The target is an Hpt domain-containing protein from Aliiroseovarius, or possibly just one domain of it. The binding site lies across its helices, where greasy leucines and isoleucines sit near a more polar stretch rich in histidine and arginine.

The target sequence: MESTDHTALNDAIISIQAKYLRSLDQHLEHFSNLLTCIDTDQEAAHAIVKIKERAHRIYGLAGTIGLEQLGENAKQVEITAAKLDQATTKSRAQSEELASLVEGLLDYIKDLQHSYLGPSDLLP

The starting design, an 86-residue minibinder: SDDDDDDEEIEEMFDLMVELMLVLVEAPPLKNVLEKPQEGFDLFLEGYEGEEVEEVKEFFKALSKNAENGDYDKVKELIEEWRKQQ

A model of the two together, with the target as the first chain:
């Protein structure tokens, strides 16, 4: 007889995923603030580095806990931010691409949170 | 500041990866579906530097080694000892 059944195991994994997704609230706030900074010459370079760092943190763990698409989305943000960070000339087109990817990542996180978390965890 | 958030996030993600490891040691078939907690946590920690980060990394490596050896009592003992120091 199995020591665990599929229902108990699935519940444990879902609980871990939910806790991870709840922990991302802080990242949502930081990304939103960083997006307002990309449009200013004085703050853009710092914002790009911070976006890269925070996306890397999400990429590092998301796949491990079974949220593979979240990890892939974060990876694309990280790659794009790293390219822009290293560019000699930072074009507006590259900045707009990064902003679009970050907005997509945030929307996806919010969708996952809605799917995984209870009403009290989703309240503002 | 952003730096204060780093310490809290590392601690929270450490706890989460410990929870994942405990699930995986009791359900070996699932272990093949998910990346090892050590590999995921190491990747997460790549964005951080410092002596305390290295200590956390080495501790988690010791946990993973004991879990791989099937010494689950030792894993739980090590976690308990670590938490007493926090």
């Amino acid at each position: 007889m199995e020591s665990t059944d599929h229902t108990a195991l699935n519940d444990a994994i879902i609980s871990i995923q939910a806790k991870y997704l709840r922990s991302l609230d802080q990242h949502l706030e930081h990304f939103s603030n960083l997006l307002t900074c990309i449009d200013t010459d004085q703050e853009a370079a710092h914002a790009i580095v911070k976006i890269k760092e925070r996306a890397h943190r999400i990429y590092g763990l998301a796949g491990t806990i079974g949220l593979e698409q979240l990890g892939e989305n974060a990876k694309q943000v990280e790659i794009t931010a790293a390219k822009l960070d290293q560019a000699t000339t930072k074009s507006r087109a590259q900045s707009e691409e990064l902003a679009s990817l970050v907005e997509g990542l945030l929307d996806y996180i919010k969708d996952l949170q809605h799917s995984y978390l209870g009403p009290s965890d989703l309240l503002p | 500041s952003d730096d204060d958030d780093d310490d809290e996030e590392i601690e929270e993600m450490f706890d989460l990866m410990v929870e994942l490891m405990l699930v995986l040691v009791e359900a070996p078939p699932l272990k093949n579906v998910l990346e090892k907690p050590q590999e995921g946590f190491d990747l997460f920690l790549e964005g951080y530097e410092g002596e305390e980060v290295e200590e956390v990394k080495e501790f988690f490596k010791a946990l993973s080694k004991n879990a791989e050896n099937g010494d689950y009592d030792k894993v739980k003992e090590l976690i308990e000892e670590w938490r007493k120091q926090q």

Every structure and outcome here is computed, and none has been checked by experiment.

At the start, the binder's first helix runs from an acidic end near the target's Arg57 to a hydrophobic stretch against the target's Ile16, Tyr20 and Leu61. Its second helix and the following loop cover the target's His56 through Leu61. Each variant mutates the incumbent, the best binder so far.

We begin in the first helix with methionine 17 to tyrosine and leucine 20 to arginine. Predicted binding gets far worse. The original side chains rest on the target's Leu61 and Ile16, respectively, and the variant cannot be placed with confidence. A bulky ring and a positive charge plausibly fit this greasy patch badly, though their effects can't be separated.

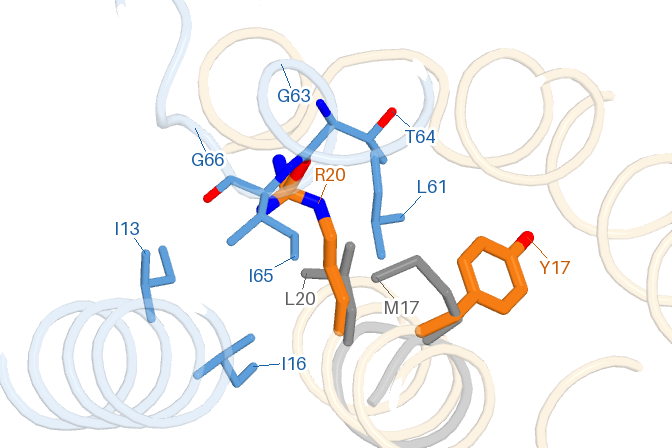
Leucine 20 to arginine and methionine 17 to tyrosine near the target's Ile16 and Leu61, with old side chains gray, new ones orange and target residues blue. Only one of the repeated predictions is pictured each time, with dashes for its possible hydrogen bonds; the text counts only contacts that most of the models share.

Due to leucine 34 to phenylalanine, phenylalanine 41 to isoleucine, phenylalanine 44 to tyrosine and glycine 47 to alanine, the modelled interaction is undermined. Of these positions in and just after the second helix, only Phe44 makes substantial contact, lying against the target's Arg57 and Leu61. An added hydroxyl may be unwelcome there, but with no reliable pose, that is a guess.

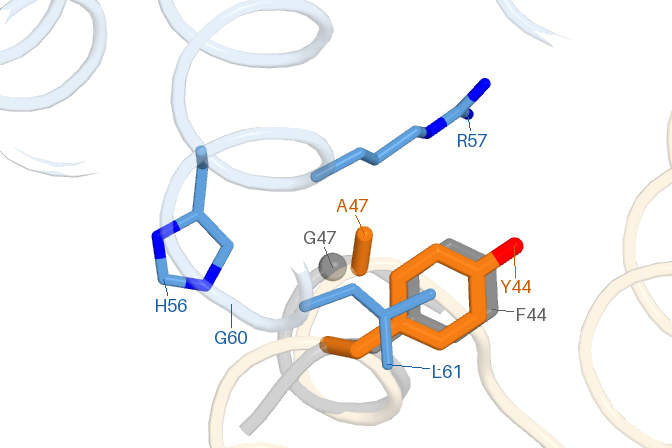
Phenylalanine 44 to tyrosine and glycine 47 to alanine beside the target's His56, Arg57, Gly60 and Leu61.

For aspartate 5 to glutamate with leucine 43 to asparagine, the computed verdict is inconsequential, and the incumbent stays. The longer acid in the first helix keeps a hydrogen bond to the target's His30 and also reaches Gln26. The asparagine gives up contact with the target's Tyr59 but retains the backbone hydrogen bond to His56. A small gain and a small loss may be cancelling.

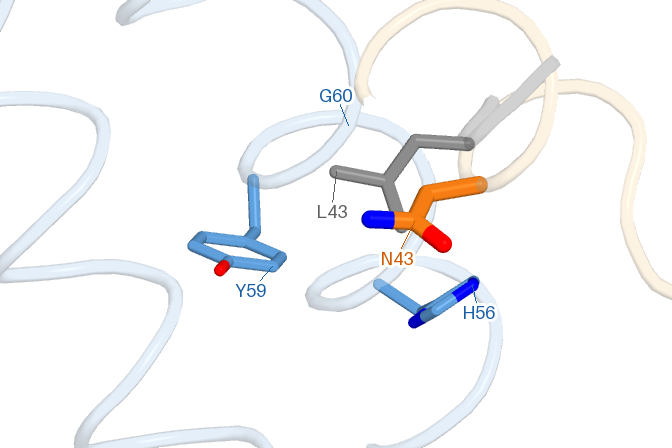
Leucine 43 to asparagine next to the target's His56, Tyr59 and Gly60.

The variant with glutamate 19 to aspartate and alanine 27 to histidine is predicted to leave this binder better able to bind, and it becomes the incumbent. The shorter acid lets go of the target's Ile16 but keeps its salt bridge to Lys19. In the loop after the first helix, histidine takes over alanine's contact with the target's Leu9, perhaps covering it more fully. The binder's Leu43 also settles against the target's His56.

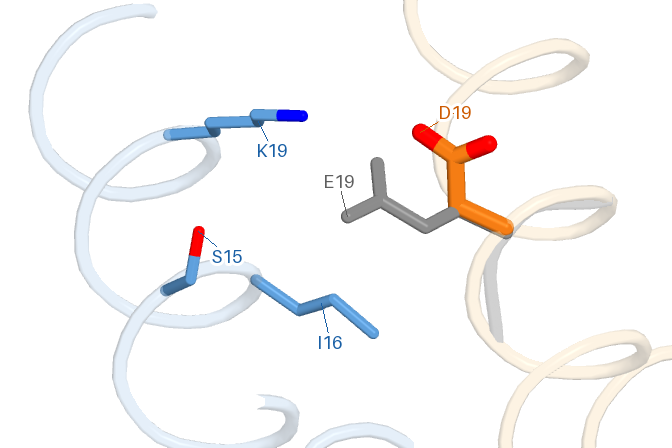
Glutamate 19 to aspartate near the target's Ser15, Ile16 and Lys19.

Scoring of leucine 20 to asparagine, leucine 30 to isoleucine, proline 37 to lysine and glutamate 46 to aspartate places their predicted binding far below the incumbent's. Asn20 still meets the target's Ile16, but now offers a polar amide to a hydrocarbon. The shorter Asp46 only grazes the target's His56, and position 30 has no steady contact either way. These likely costs seem to outweigh a new hydrogen bond from Lys37 to the backbone of the target's Thr64.

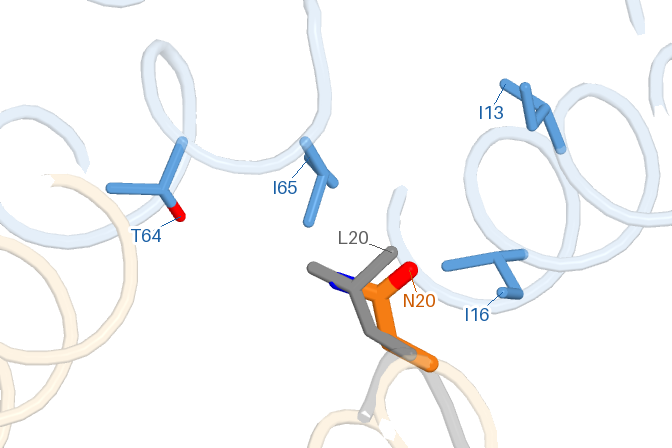
Leucine 20 to asparagine among the target's Ile13, Ile16, Thr64 and Ile65.

Now, when it comes to glutamate 9 to serine and histidine 27 to tryptophan, expected binding falls sharply. The binder's Glu9, in the first helix, hydrogen-bonds to the target's His27 and pairs with Arg57, and serine is probably too short to do either. Tryptophan may also crowd the loop's contact with the target's Leu9. The variant's position is too uncertain to tell.

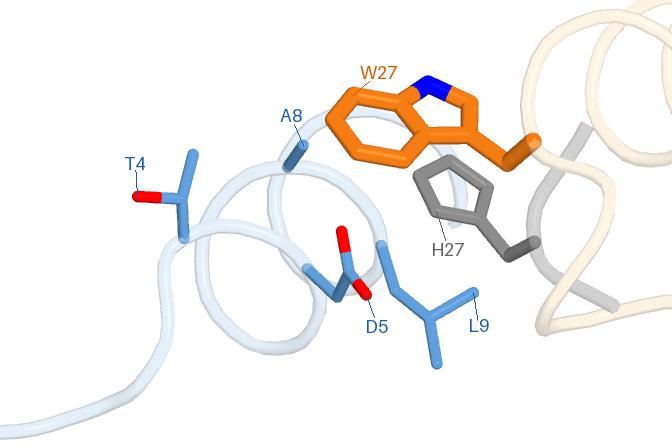
Histidine 27 to tryptophan by the target's Thr4, Asp5, Ala8 and Leu9.

With aspartate 2 to glutamine and glutamate 46 to tyrosine, the predicted interaction is badly weakened. Asp2, at the binder's tip, had formed a salt bridge with the target's Lys50, while Glu46 lay against His56. No trustworthy complex emerges, but both mutations remove negative charge near a basic surface, which may be the trouble.

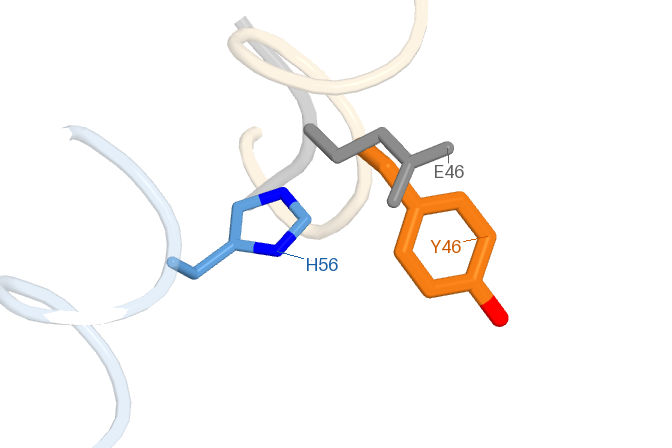
Glutamate 46 to tyrosine beside the target's His56.

Next come aspartate 6 to serine, glutamate 9 to lysine, glutamate 12 to phenylalanine and phenylalanine 44 to valine, and the computed verdict is strongly detrimental. Asp6 and Glu9 both paired with the target's Arg57, and Phe44 lay against it, while Glu12 only brushed Ser23. The variant finds no dependable placement, plausibly because Arg57 loses acidic partners and aromatic cover while gaining a positive neighbor.

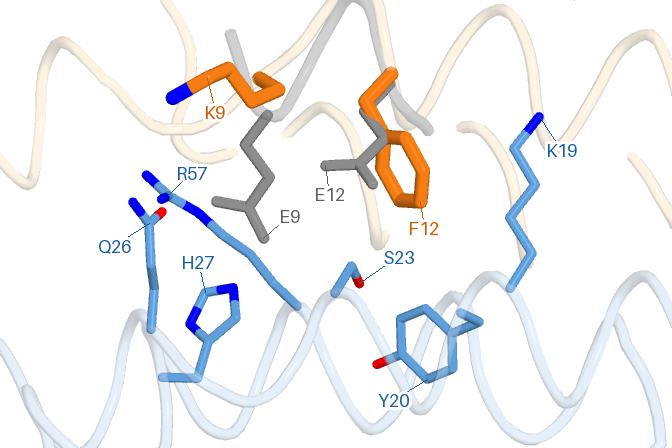
Glutamate 9 to lysine and glutamate 12 to phenylalanine near the target's Tyr20, Ser23, His27 and Arg57.

Glutamate 9 to tyrosine with leucine 20 to phenylalanine is expected to make the binder more capable of binding, and both mutations carry forward. Tyrosine gives up the salt bridge but keeps the hydrogen bond to the target's His27 and lies against both it and Arg57. The binder's Asp6 loses its bridge too, while backbone hydrogen bonds link its Phe44 and Glu46 to that arginine. Phe20 trades the target's Ile16 for Thr64 and Ile65, suggesting room for a larger hydrophobic group.

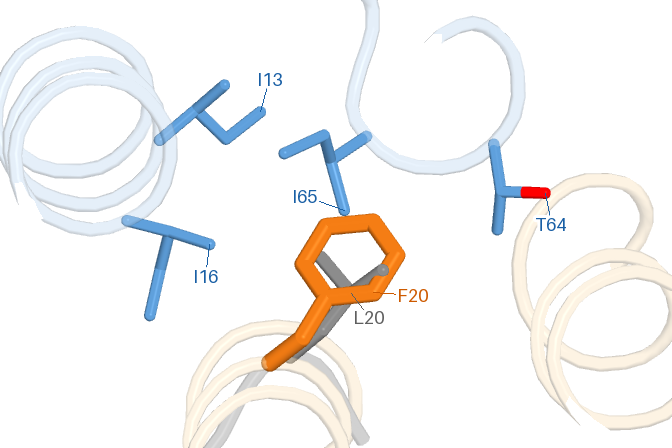
Leucine 20 to phenylalanine among the target's Ile13, Ile16, Thr64 and Ile65.

Leucine 43 to lysine with tyrosine 48 to leucine ranks below the incumbent in predicted binding. Lysine keeps the backbone bond to the target's His56 and hydrogen-bonds to Tyr59, but loses leucine's snug contact with both rings. In the following loop, Leu48 hardly reaches the target's Arg57, which tyrosine had both covered and hydrogen-bonded. Gains elsewhere, including a bridge from the binder's Asp6 to the target's Arg54, apparently don't compensate.

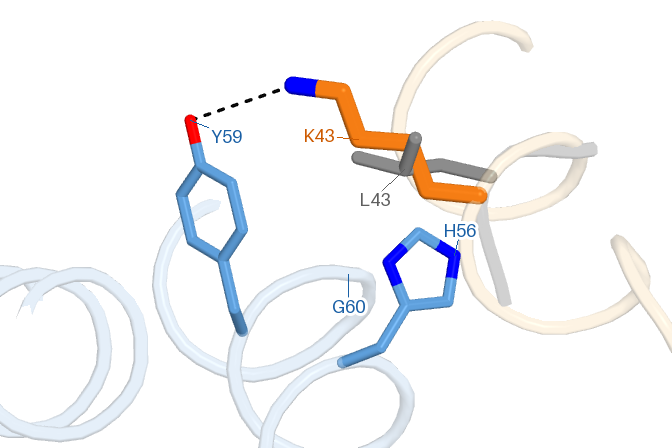
Leucine 43 to lysine next to the target's His56, Tyr59 and Gly60.

When it comes to aspartate 5 to glutamate, leucine 16 to tyrosine, methionine 17 to leucine and leucine 43 to valine, modelled binding gets much worse. The binder's Leu16 nestles among the target's Ile16, Lys19 and Tyr20, where a ring may not fit. Met17 and Leu43 also supply hydrophobic contact that their replacements may not match. Glu5 appeared earlier without evident harm, so suspicion falls on the others, though there is no credible pose to inspect.

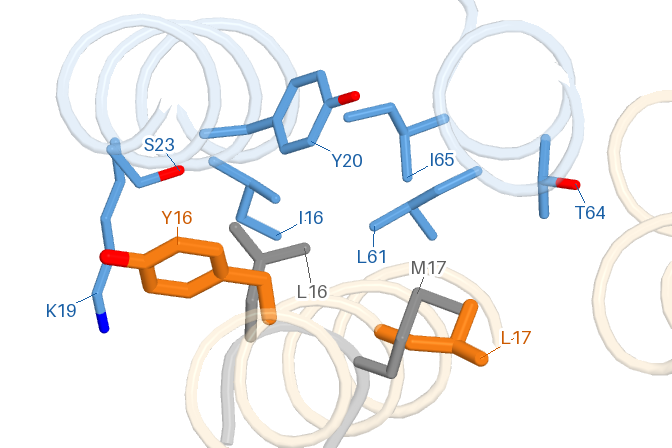
Leucine 16 to tyrosine and methionine 17 to leucine near the target's Ile16, Lys19, Tyr20 and Leu61.

Due to aspartate 6 to leucine, tyrosine 9 to glutamate, proline 29 to glutamine and tyrosine 48 to methionine, the predicted interaction is reinforced, making this the incumbent. The restored Glu9 regains its salt bridge to the target's Arg57 while holding on to His27. Leu6 replaces a now idle aspartate and leans on that arginine, as does Met48, without tyrosine's hydrogen bond. The binder's Asp5 gains bridges to the target's Arg54 and Arg57, and Gln29 has no steady contact. Arginine has a hydrocarbon stem and a charged tip, and this combination seems to serve both.

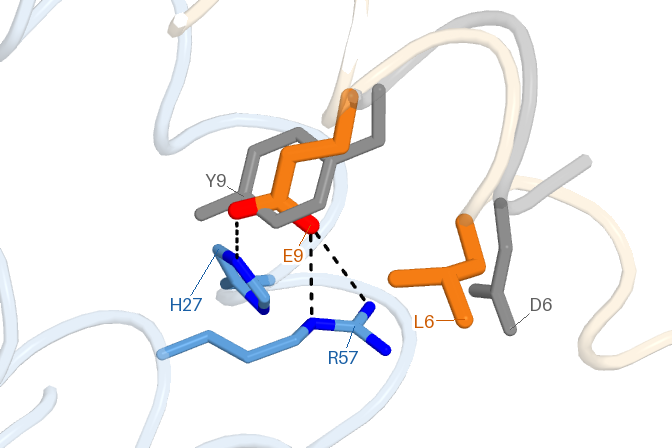
Tyrosine 9 to glutamate and aspartate 6 to leucine by the target's His27 and Arg57.

Methionine 13 to glycine with valine 23 to alanine earns a detrimental verdict in the prediction. In the first helix, Met13 lay against the target's Tyr20 and Leu61, and Val23 against Ala12. Shrinking them all but erases those contacts, and glycine may loosen the helix as well. The binder's Asp5 and Leu6 also lose their hold on the target's Arg57.

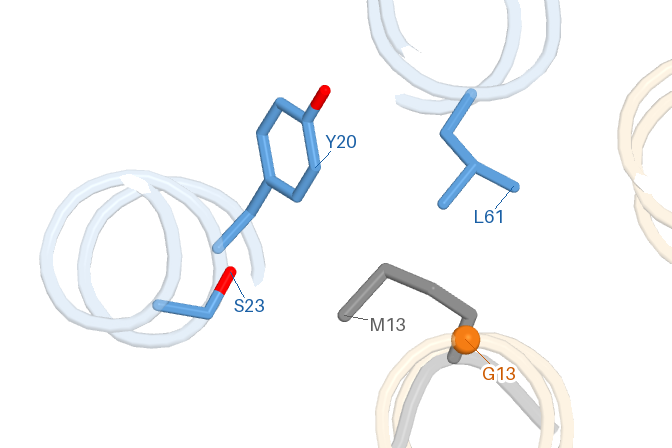
Methionine 13 to glycine near the target's Tyr20, Ser23 and Leu61.

Methionine 13 to phenylalanine with valine 23 to methionine is predicted to leave the binder far less able to bind. Met23 spreads onto the target's Ile13 and Ile16, but Phe13 keeps Leu61 and loses Tyr20. The binder's Asp5 and Leu6 disengage from the target's arginines, and its Glu35 comes close to the target's like-charged Glu68. The extra bulk may be levering the binder out of its seat.

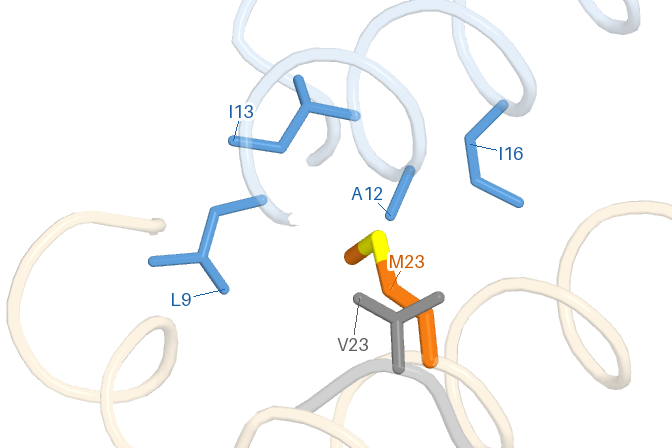
Valine 23 to methionine by the target's Leu9, Ala12, Ile13 and Ile16.

Scoring aspartate 3 to tyrosine with aspartate 5 to proline puts predicted binding below the incumbent's. Asp3 only skimmed the target's Lys50, but Asp5 bridged to Arg54 and Arg57, and neither replacement makes steady contact. The binder shifts, and its Glu9 leaves the target's His27 and picks up Arg54. Losing the acid at position 5 is the likelier cause.

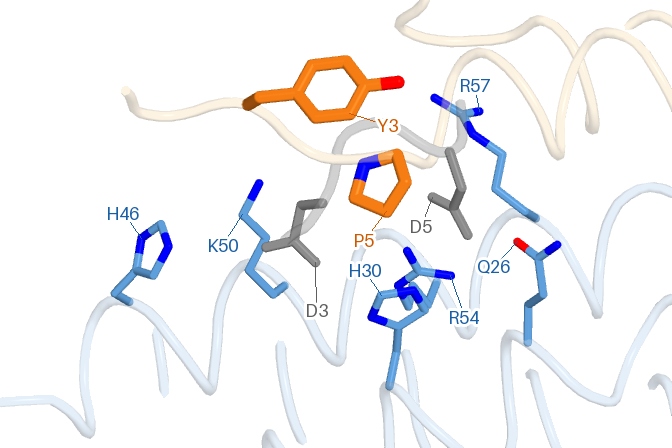
Aspartate 5 to proline and aspartate 3 to tyrosine near the target's His30, Lys50, Arg54 and Arg57.

As for aspartate 3 to serine, leucine 6 to tyrosine, leucine 16 to phenylalanine and phenylalanine 44 to leucine, expected binding drops steeply. Leu6 and Phe44 flank the target's Arg57, and Phe44 also covers Gly60 and Leu61. The modelling cannot settle on a complex, so no single cause stands out, although a ring at the binder's position 16 again accompanies a large loss.

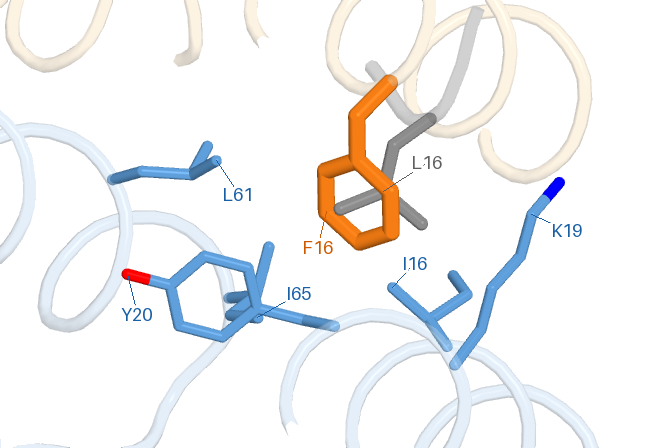
Leucine 16 to phenylalanine among the target's Ile16, Lys19, Tyr20, Leu61 and Ile65.

With leucine 6 to isoleucine, glutamate 9 to arginine, leucine 16 to threonine and leucine 30 to phenylalanine, the computed interaction is severely undermined. Arg9 would face the target's Arg57 with like charge, and threonine offers less hydrophobic surface to its Ile16 and Tyr20. The other mutations reshape contacts with the target's Arg57 and Leu9. These remain inferences, as the binder's placement is unresolved.

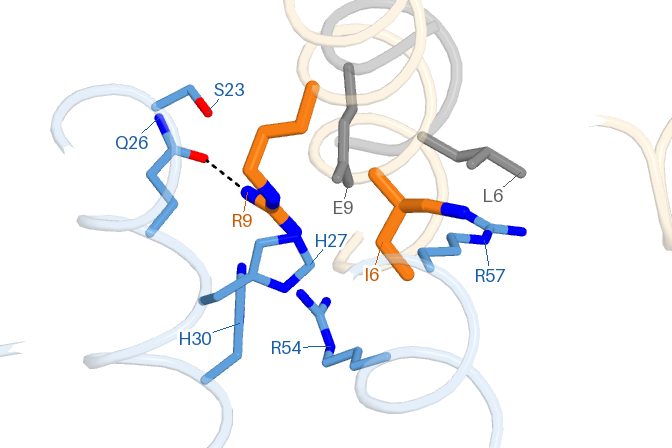
Glutamate 9 to arginine and leucine 6 to isoleucine near the target's His27, His30, Arg54 and Arg57.

For aspartate 2 to leucine, aspartate 19 to tryptophan, histidine 27 to leucine and glycine 40 to threonine, the predicted verdict is heavily detrimental. Tryptophan cannot keep the salt bridge to the target's Lys19, and the binder's His27 no longer covers the target's Leu9. Gly40, in the second helix, sits close to the target's Gly60, Leu61 and Thr64, where a side chain could clash. Without a convincing pose, the blame stays shared.

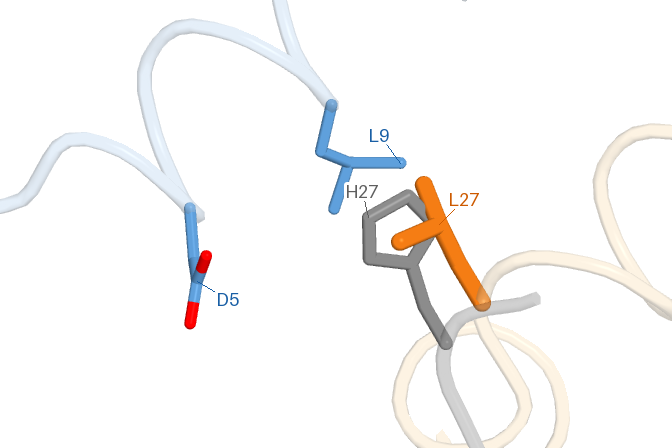
Histidine 27 to leucine by the target's Asp5 and Leu9, with the variant laid onto the earlier design's pose.

The best design is therefore the incumbent that introduced Leu6 and Met48. It also differs from the start by Asp19, Phe20, His27 and Gln29. Its predicted binding is far better, and its interface is modelled with confidence.

The final sequence: SDDDDLDEEIEEMFDLMVDFMLVLVEHPQLKNVLEKPQEGFDLFLEGMEGEEVEEVKEFFKALSKNAENGDYDKVKELIEEWRKQQ

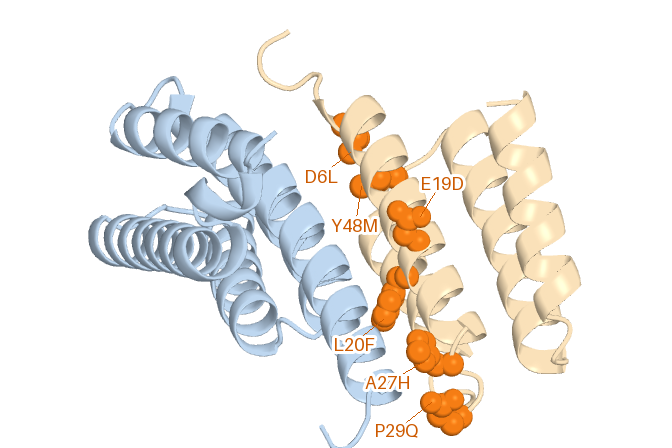
The whole final complex, with the target pale blue, the binder pale orange and side chains that differ from the start as orange spheres.

What the predictions favor, bearing in mind that mutations always came in groups, is a hydrophobic stripe with well-placed acids. On the binder, Met13, Leu16 and Met17 cover the target's Ile16, Tyr20 and Leu61, while Phe20 reaches Ile13, Thr64 and Ile65. The binder's Val23, His27 and Leu30 extend the stripe to the target's Ala12 and Leu9, and its Leu43 and Phe44 cover the target's Tyr59 through Leu61.

Around the target's Arg57, the predictions favor acids at binder positions 5 and 9, though tyrosine also serves at 9, with Leu6, Phe44 and Met48 alongside. They also favor an acid at binder position 19 for the target's Lys19, and Glu46 against its His56. They argue against positive charge at binder position 9, polar side chains at 20, rings at 16, and either shrinking or enlarging 13 and 23 together.